# Minibinder design against a Spirochaetales pyridoxamine 5'-phosphate oxidase family protein

This site posed a problem of mixed chemistry: aromatic and aliphatic side chains lay among charged ones, mostly on loops. A binder had to cover the nonpolar surface while leaving polar groups a partner or access to water. The target was a pyridoxamine 5'-phosphate oxidase family protein from Spirochaetales, and the starting design was a 68-residue minibinder. All structures and effects on binding were computed, and none was tested in an experiment.

Target sequence: MLPKIVLEAWEERQLPFVLTTVASDGVPNSIYVISSGLYEGTDIMIADNYFEKTKANIEGGGKASVLFITTDGRPFQVKGTLTYHDSGPVYTFMRKVTPERFPRRAAVLLHPTEVYSGSERLL

Starting binder sequence: DLEEDVRAFLILATSDPENGIPAAEYLDNLEESGEVDPEERAELRRLLQEYVAAGVLEETPDGRFRIR

This is the structural model for those sequences.
């Protein structure tokens, strides 16, 4: 579960932020993200609009990292794993909060294992 | 705002930099959502083509735009 300071910082995140995923052979892939939210106010959600290598990495079960900075310059990194939702309540939430101009193919939910505020480990 | 729509397109293109993203699908979604009307859609297409002419984007044979 994400620390409260991270949930509060998330609401001040600069867009775009970075999502990094890892292929089964260890090769990282990084993309910029703009379509995102907090599922149930607690879980980082990212919309799959045009994923390619990122989707393949998620389906392969690889680890991921979200790197964002707040508007006042505080950096955060959330590491964990991702689940991919093309139906159900996470998907429905994604469709509600992501503007219709985006394809909104699926929702990705981040399950945190490590959290950093700069050099400080919070989780 | 067509400038915001171009900026969003460029950001989204980083999701699949080798292949790019389908410009027609992006423009269709904008028009179907009411974000742009047909004239604005045509102008947005023209703006993306200006990015191609400037060497920022390239258009693939199958109609995708990718960052050059």
């Amino acid at each position: 579960m994400l620390p409260k300071i991270v949930l509060e910082a998330w609401e001040e995140r600069q867009l775009p932020f970075v999502l990094t995923t890892v292929a089964s052979d260890g090769v990282p892939n990084s993309i910029y993200v703009i379509s995102s939210g907090l599922y149930e106010g607690t879980d980082i959600m990212i919309a799959d609009n045009y994923f390619e290598k990122t989707k393949a990495n998620i389906e392969g079960g690889g680890k991921a990292s979200v790197l964002f900075i707040t508007t006042d310059g505080r950096p955060f990194q959330v590491k964990g794993t991702l689940t991919y939702h093309d139906s159900g309540p996470v998907y429905t939430f994604m469709r509600k909060v992501t503007p219709e101009r985006f394809p909104r193919r699926a929702a990705v939910l981040l399950h945190p294992t490590e959290v950093y505020s700069g050099s400080e480990r919070l989780l | 705002d067509l400038e915001e729509d171009v900026r969003a397109f460029l950001i989204l293109a980083t999701s699949d930099p080798e292949n790019g993203i389908p410009a027609a699908e992006y423009l269709d979604n904008l028009e179907e959502s009411g974000e742009v009307d047909p004239e604005e859609r045509a102008e947005l297409r023209r703006l993306l083509q200006e990015y191609v002419a400037a060497g920022v984007l390239e258009e693939t044979p199958d109609g995708r735009f990718r960052i050059r």

Each round mutated the working design, the highest-ranked binder up to that point.

## 1. Asn29Leu

Asn29, on the binder's second helix, lay against target Arg101. With Asn29Leu the binder ranked higher and became the working design. Leucine kept the Arg101 contact and added target Pro103, probably because a nonpolar side chain suited both the proline ring and the arginine's hydrocarbon stem.

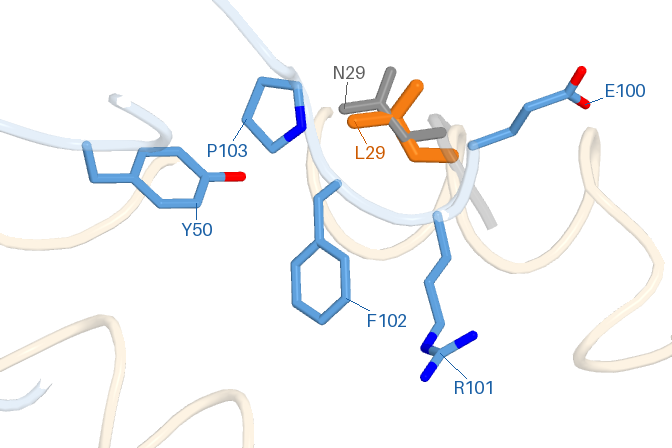
Asn29Leu with the old side chain in gray, the new one in orange, and target Tyr50, Glu100, Arg101, Phe102 and Pro103 in blue. Each close-up shows one of several predicted models, with close polar atoms joined by dashes; the text follows the consensus of the predictions, so the two can differ.

## 2. Ile11Val, Thr14Val and Ile21Trp

On the binder's first helix, Ile11 touched target Pro16, Tyr32 and Ile34, and Thr14 touched Tyr32. Ile21, in the following loop, met target Tyr50. The triple mutant ranked far lower, with no reliably modeled binding position. Lost packing from Ile11Val or crowding from Ile21Trp was plausible, but the mutations could not be separated.

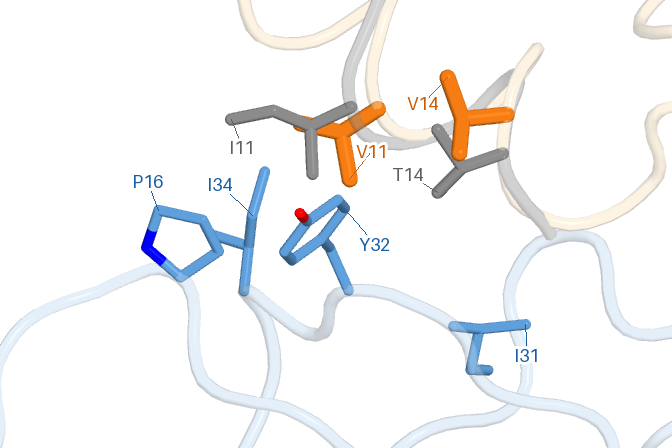
Ile11Val and Thr14Val laid onto the earlier pose, with target Pro16, Ile31, Tyr32 and Ile34.

## 3. Glu18Arg, Ile21Met and Glu35Gln

In the binder's loops, Glu18 formed a salt bridge with target Lys53, Ile21 touched target Tyr50, and Glu35 touched target Arg101. Together these mutations ranked far lower and left the complex uncertain. Glu18Arg may have replaced attraction to Lys53 with repulsion, although it was not tested alone.

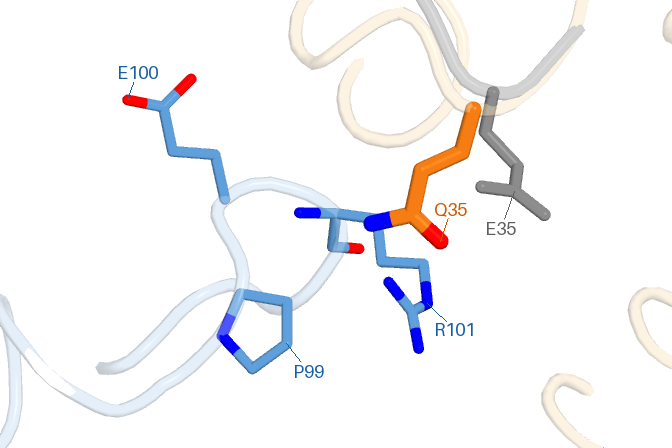
Glu35Gln laid onto the earlier pose, with target Pro99, Glu100 and Arg101.

## 4. Ser15Met

Binder Ser15 sat at the end of the first helix, against target Tyr50. Ser15Met ranked far lower, and the binder could not be placed with confidence. The long methionine may have needed more room than this position offered.

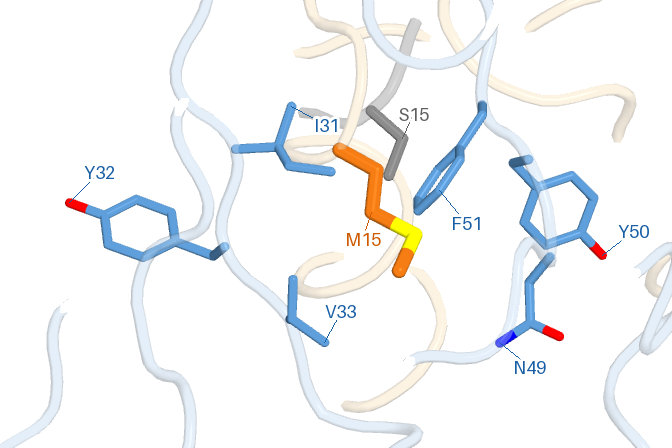
Ser15Met with target Ile31, Tyr32, Val33, Asn49, Tyr50 and Phe51.

## 5. Leu12Phe

Leu12, on the binder's first helix, contacted target Asn49, Tyr50 and Phe102. Leu12Phe ranked higher and was carried forward. Phenylalanine kept those neighbors and reached target Ile34, while binder Tyr26 gained contact with Tyr50. The larger ring probably filled this partly aromatic patch more fully.

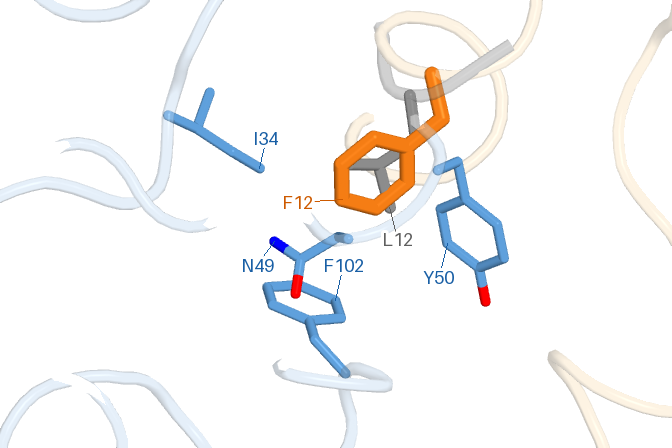
Leu12Phe with target Ile34, Asn49, Tyr50 and Phe102.

## 6. Ser15Glu and Glu18Thr

Binder Ser15 now touched target Ile31 and hydrogen-bonded to the target backbone at Tyr32, while binder Glu18 paired with Lys53. The double mutant ranked lower.

Glu15 contacted target Ile31, Tyr50 and Phe51 and bonded to the Tyr50 backbone instead, and binder Arg7 gained a hydrogen bond to the backbone of target Leu15. Thr18 only grazed Lys53. Losing the salt bridge, the serine's hydrogen bond or both may have outweighed the gains.

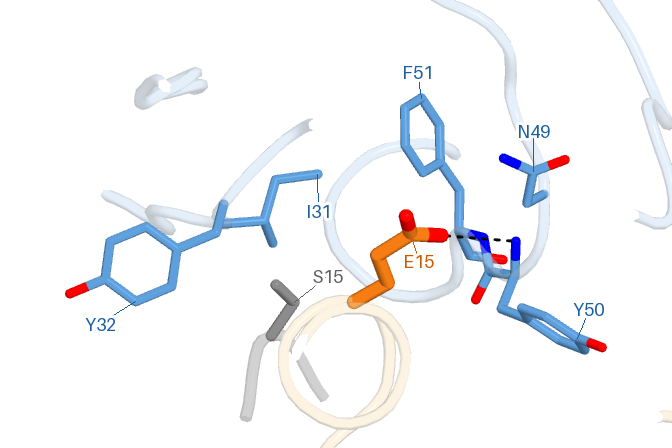
Ser15Glu with target Ile31, Tyr32, Asn49, Tyr50 and Phe51.

## 7. Pro22Arg

Pro22, in the binder loop, rested against target Tyr50. The Pro22Arg variant ranked far lower and gave no dependable model of the complex. Proline restricts the backbone and stacks well on aromatic rings, and a flexible, charged arginine may have disturbed both roles.

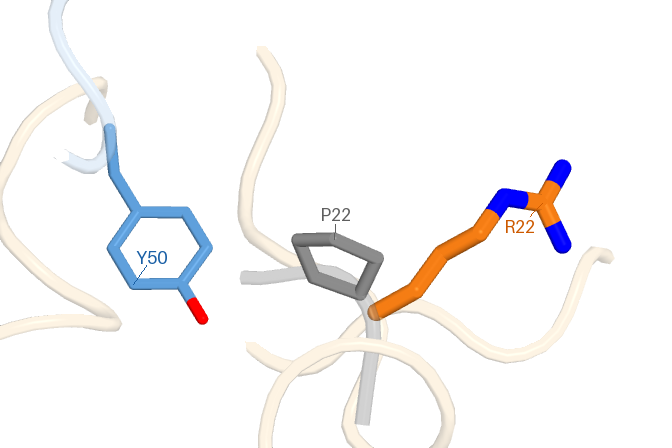
Pro22Arg laid onto the earlier pose, with target Tyr50.

## 8. Asp5Tyr

Asp5, early in the binder's first helix, made a salt bridge with target Arg101. Asp5Tyr ranked lower. Tyrosine still touched Arg101 and binder Glu35 gained a salt bridge to it, but binder Ala8 lost contact with target Phe102. The substitute ion pair apparently did not make up for the losses.

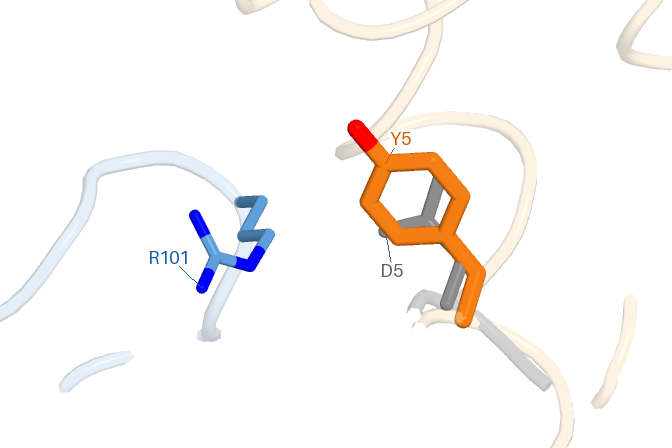
Asp5Tyr with target Arg101.

## 9. Ile11Ala

Binder Ile11 lay among target Pro16, Tyr32 and Ile34. Shortened to alanine here, the binder ranked far lower and had no clear placement. This suggested that the nonpolar patch needed a substantial side chain, consistent with round 2, which included the smaller valine.

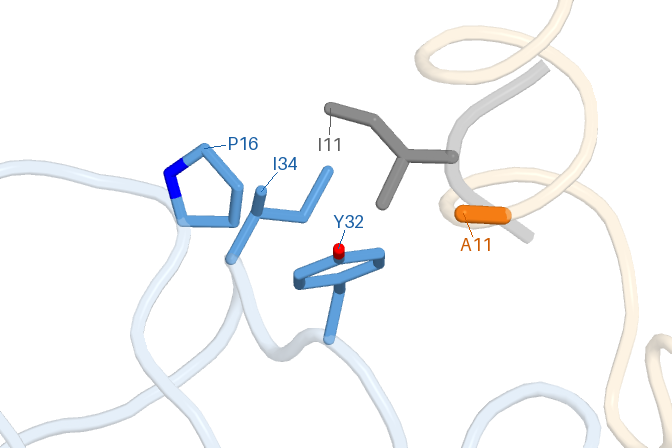
Ile11Ala laid onto the earlier pose, with target Pro16, Tyr32 and Ile34.

## 10. Arg7Glu

Arg7, on the binder's first helix, only brushed target Leu15 and Pro16. Arg7Glu ranked far lower, with no trustworthy bound arrangement. Such light contacts did not explain so large a drop, though the added negative charge may have been unfavorable on an already acidic helix.

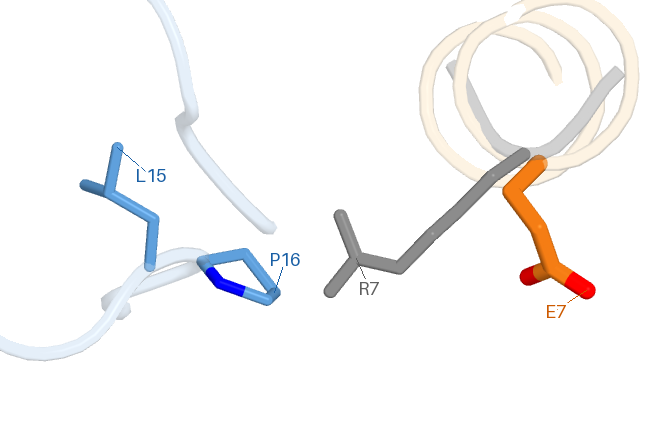
Arg7Glu laid onto the earlier pose, with target Leu15 and Pro16.

## 11. Tyr26Trp

From the binder's second helix, Tyr26 contacted target Tyr50 and Phe102. Tyr26Trp ranked about the same, and tyrosine was retained. Tryptophan made only marginal contact with Tyr50, suggesting that aromatic packing from this position mattered little.

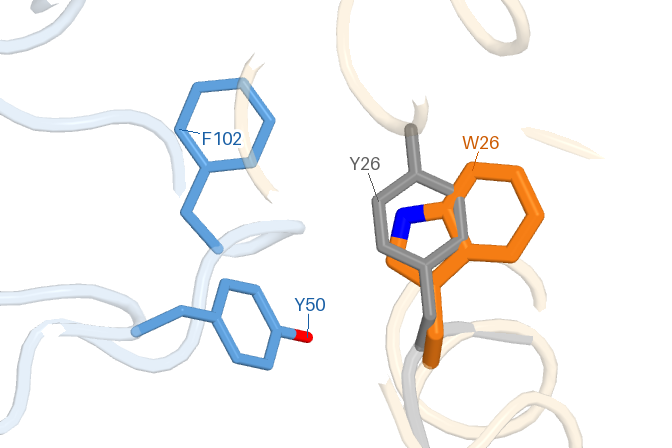
Tyr26Trp with target Tyr50 and Phe102.

## 12. Glu18Asp

Glu18Asp shortened the binder side chain that paired with target Lys53. The variant ranked lower, even though aspartate kept the salt bridge and lay against the lysine. The contacts offered no clear cause, but a shorter reach may have strained the loop.

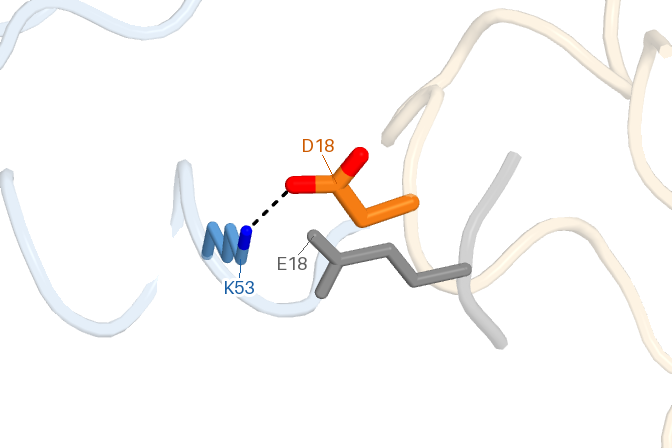
Glu18Asp with target Lys53.

## 13. Thr14Ala and Asp16Asn

Binder Thr14 touched target Tyr32, and binder loop residue Asp16 sat near the like charge of target Glu52. This pair of mutations ranked higher, and both entered the working design. Ala14 still touched Tyr32, while Asn16 contacted Glu52 and hydrogen-bonded to the target's Tyr50 backbone. Trading repulsion for a hydrogen bond was a likely benefit, although neither mutation was isolated.

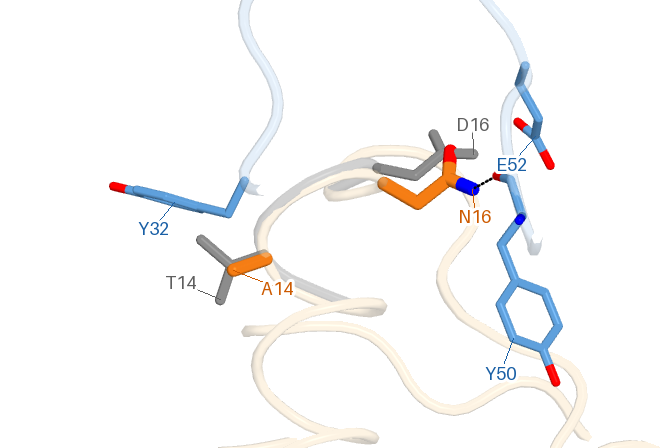
Asp16Asn and Thr14Ala with target Tyr32, Tyr50 and Glu52.

## 14. Ala8Ile

Ala8, on the binder's first helix, touched target Phe102. Ala8Ile ranked higher and was kept. Isoleucine spanned target Ile34 and Phe102, probably covering nonpolar surface that alanine left open. Binder Asn16 gained a hydrogen bond to target Glu52, and binder Tyr26 exchanged its Tyr50 contact for a hydrogen bond to target Arg101.

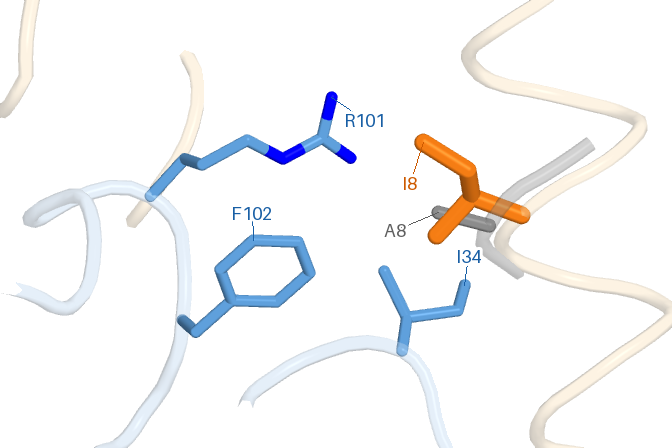
Ala8Ile with target Ile34, Arg101 and Phe102.

## 15. Ile8Gln and Phe12Leu

Binder Ile8 touched target Ile34 and Phe102, and binder Phe12 touched target Asn49, Tyr50 and Phe102. With both replaced, the design ranked far lower and its binding position became uncertain. Leu12 had been compatible with earlier complexes, so a polar glutamine on nonpolar surface was a reasonable suspect, alone or together with the lost ring.

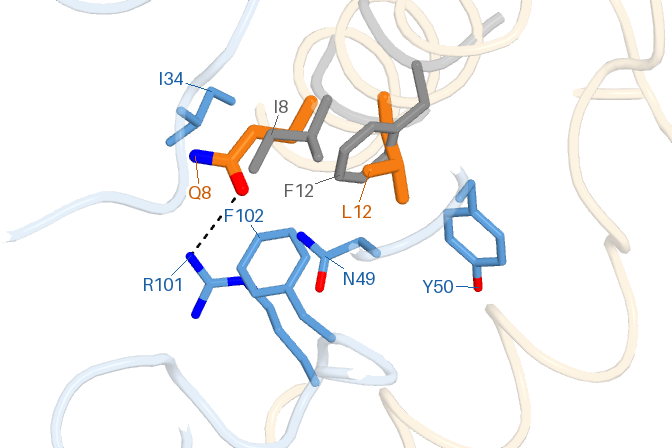
Phe12Leu and Ile8Gln with target Ile34, Asn49, Tyr50, Arg101 and Phe102.

## 16. Asn19Ser, Ala23Val and Glu25Gln

Binder loop residue Asn19 touched and hydrogen-bonded to target Glu52. On the binder's second helix, Ala23 had no consistent target contact, and Glu25 formed a salt bridge with target Arg105. The combination ranked higher and was adopted.

Ser19 kept the hydrogen bond, Val23 found no steady partner, and Gln25 only skimmed target Tyr50, Pro103 and Arg105. Binder Ile8 gained contact with target Arg101, while Asn16 lost its interactions with Glu52. These changes neither clearly explained the gain nor singled out a mutation.

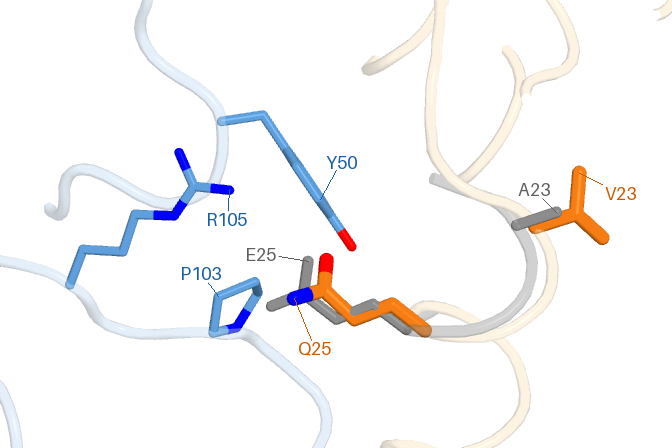
Glu25Gln and Ala23Val with target Tyr50, Pro103 and Arg105.

## The resulting design and the target's preferences

The round 16 design was the best overall and ranked far higher than the start, with a confidently predicted interface. It carried Ala8Ile, Leu12Phe, Thr14Ala, Asp16Asn, Asn19Ser, Ala23Val, Glu25Gln and Asn29Leu.

Final binder sequence: DLEEDVRIFLIFAASNPESGIPVAQYLDLLEESGEVDPEERAELRRLLQEYVAAGVLEETPDGRFRIR

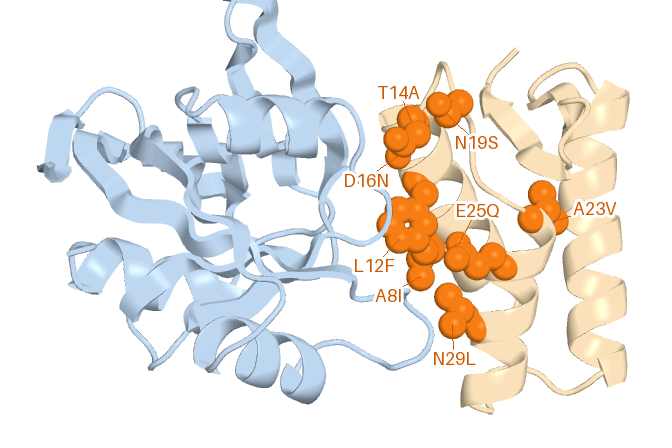
The final complex, with the target in pale blue, the binder in pale orange and side chains that differ from the start as orange spheres.

The predictions favored a substantial nonpolar face on the binder's first helix, with Ile8, Ile11 and Phe12 covering target Pro16, Tyr32, Ile34, Tyr50 and Phe102. Binder Ile21 and Pro22 extended this packing at Tyr50, and Leu29 suited target Arg101 and Pro103. Around that core, the preferred binders had Asp5 and Glu18 paired with target Arg101 and Lys53 respectively, arginine at position 7 and a small serine at 15. Neutral Asn16 near target Glu52 was favored in combination with Ala14.

The models argued against shrinking binder position 11, enlarging 15, putting arginine at 22, reversing the charge at 7, or giving up either Asp5 or Glu18. They also disfavored a polar residue at 8 combined with a smaller one at 12.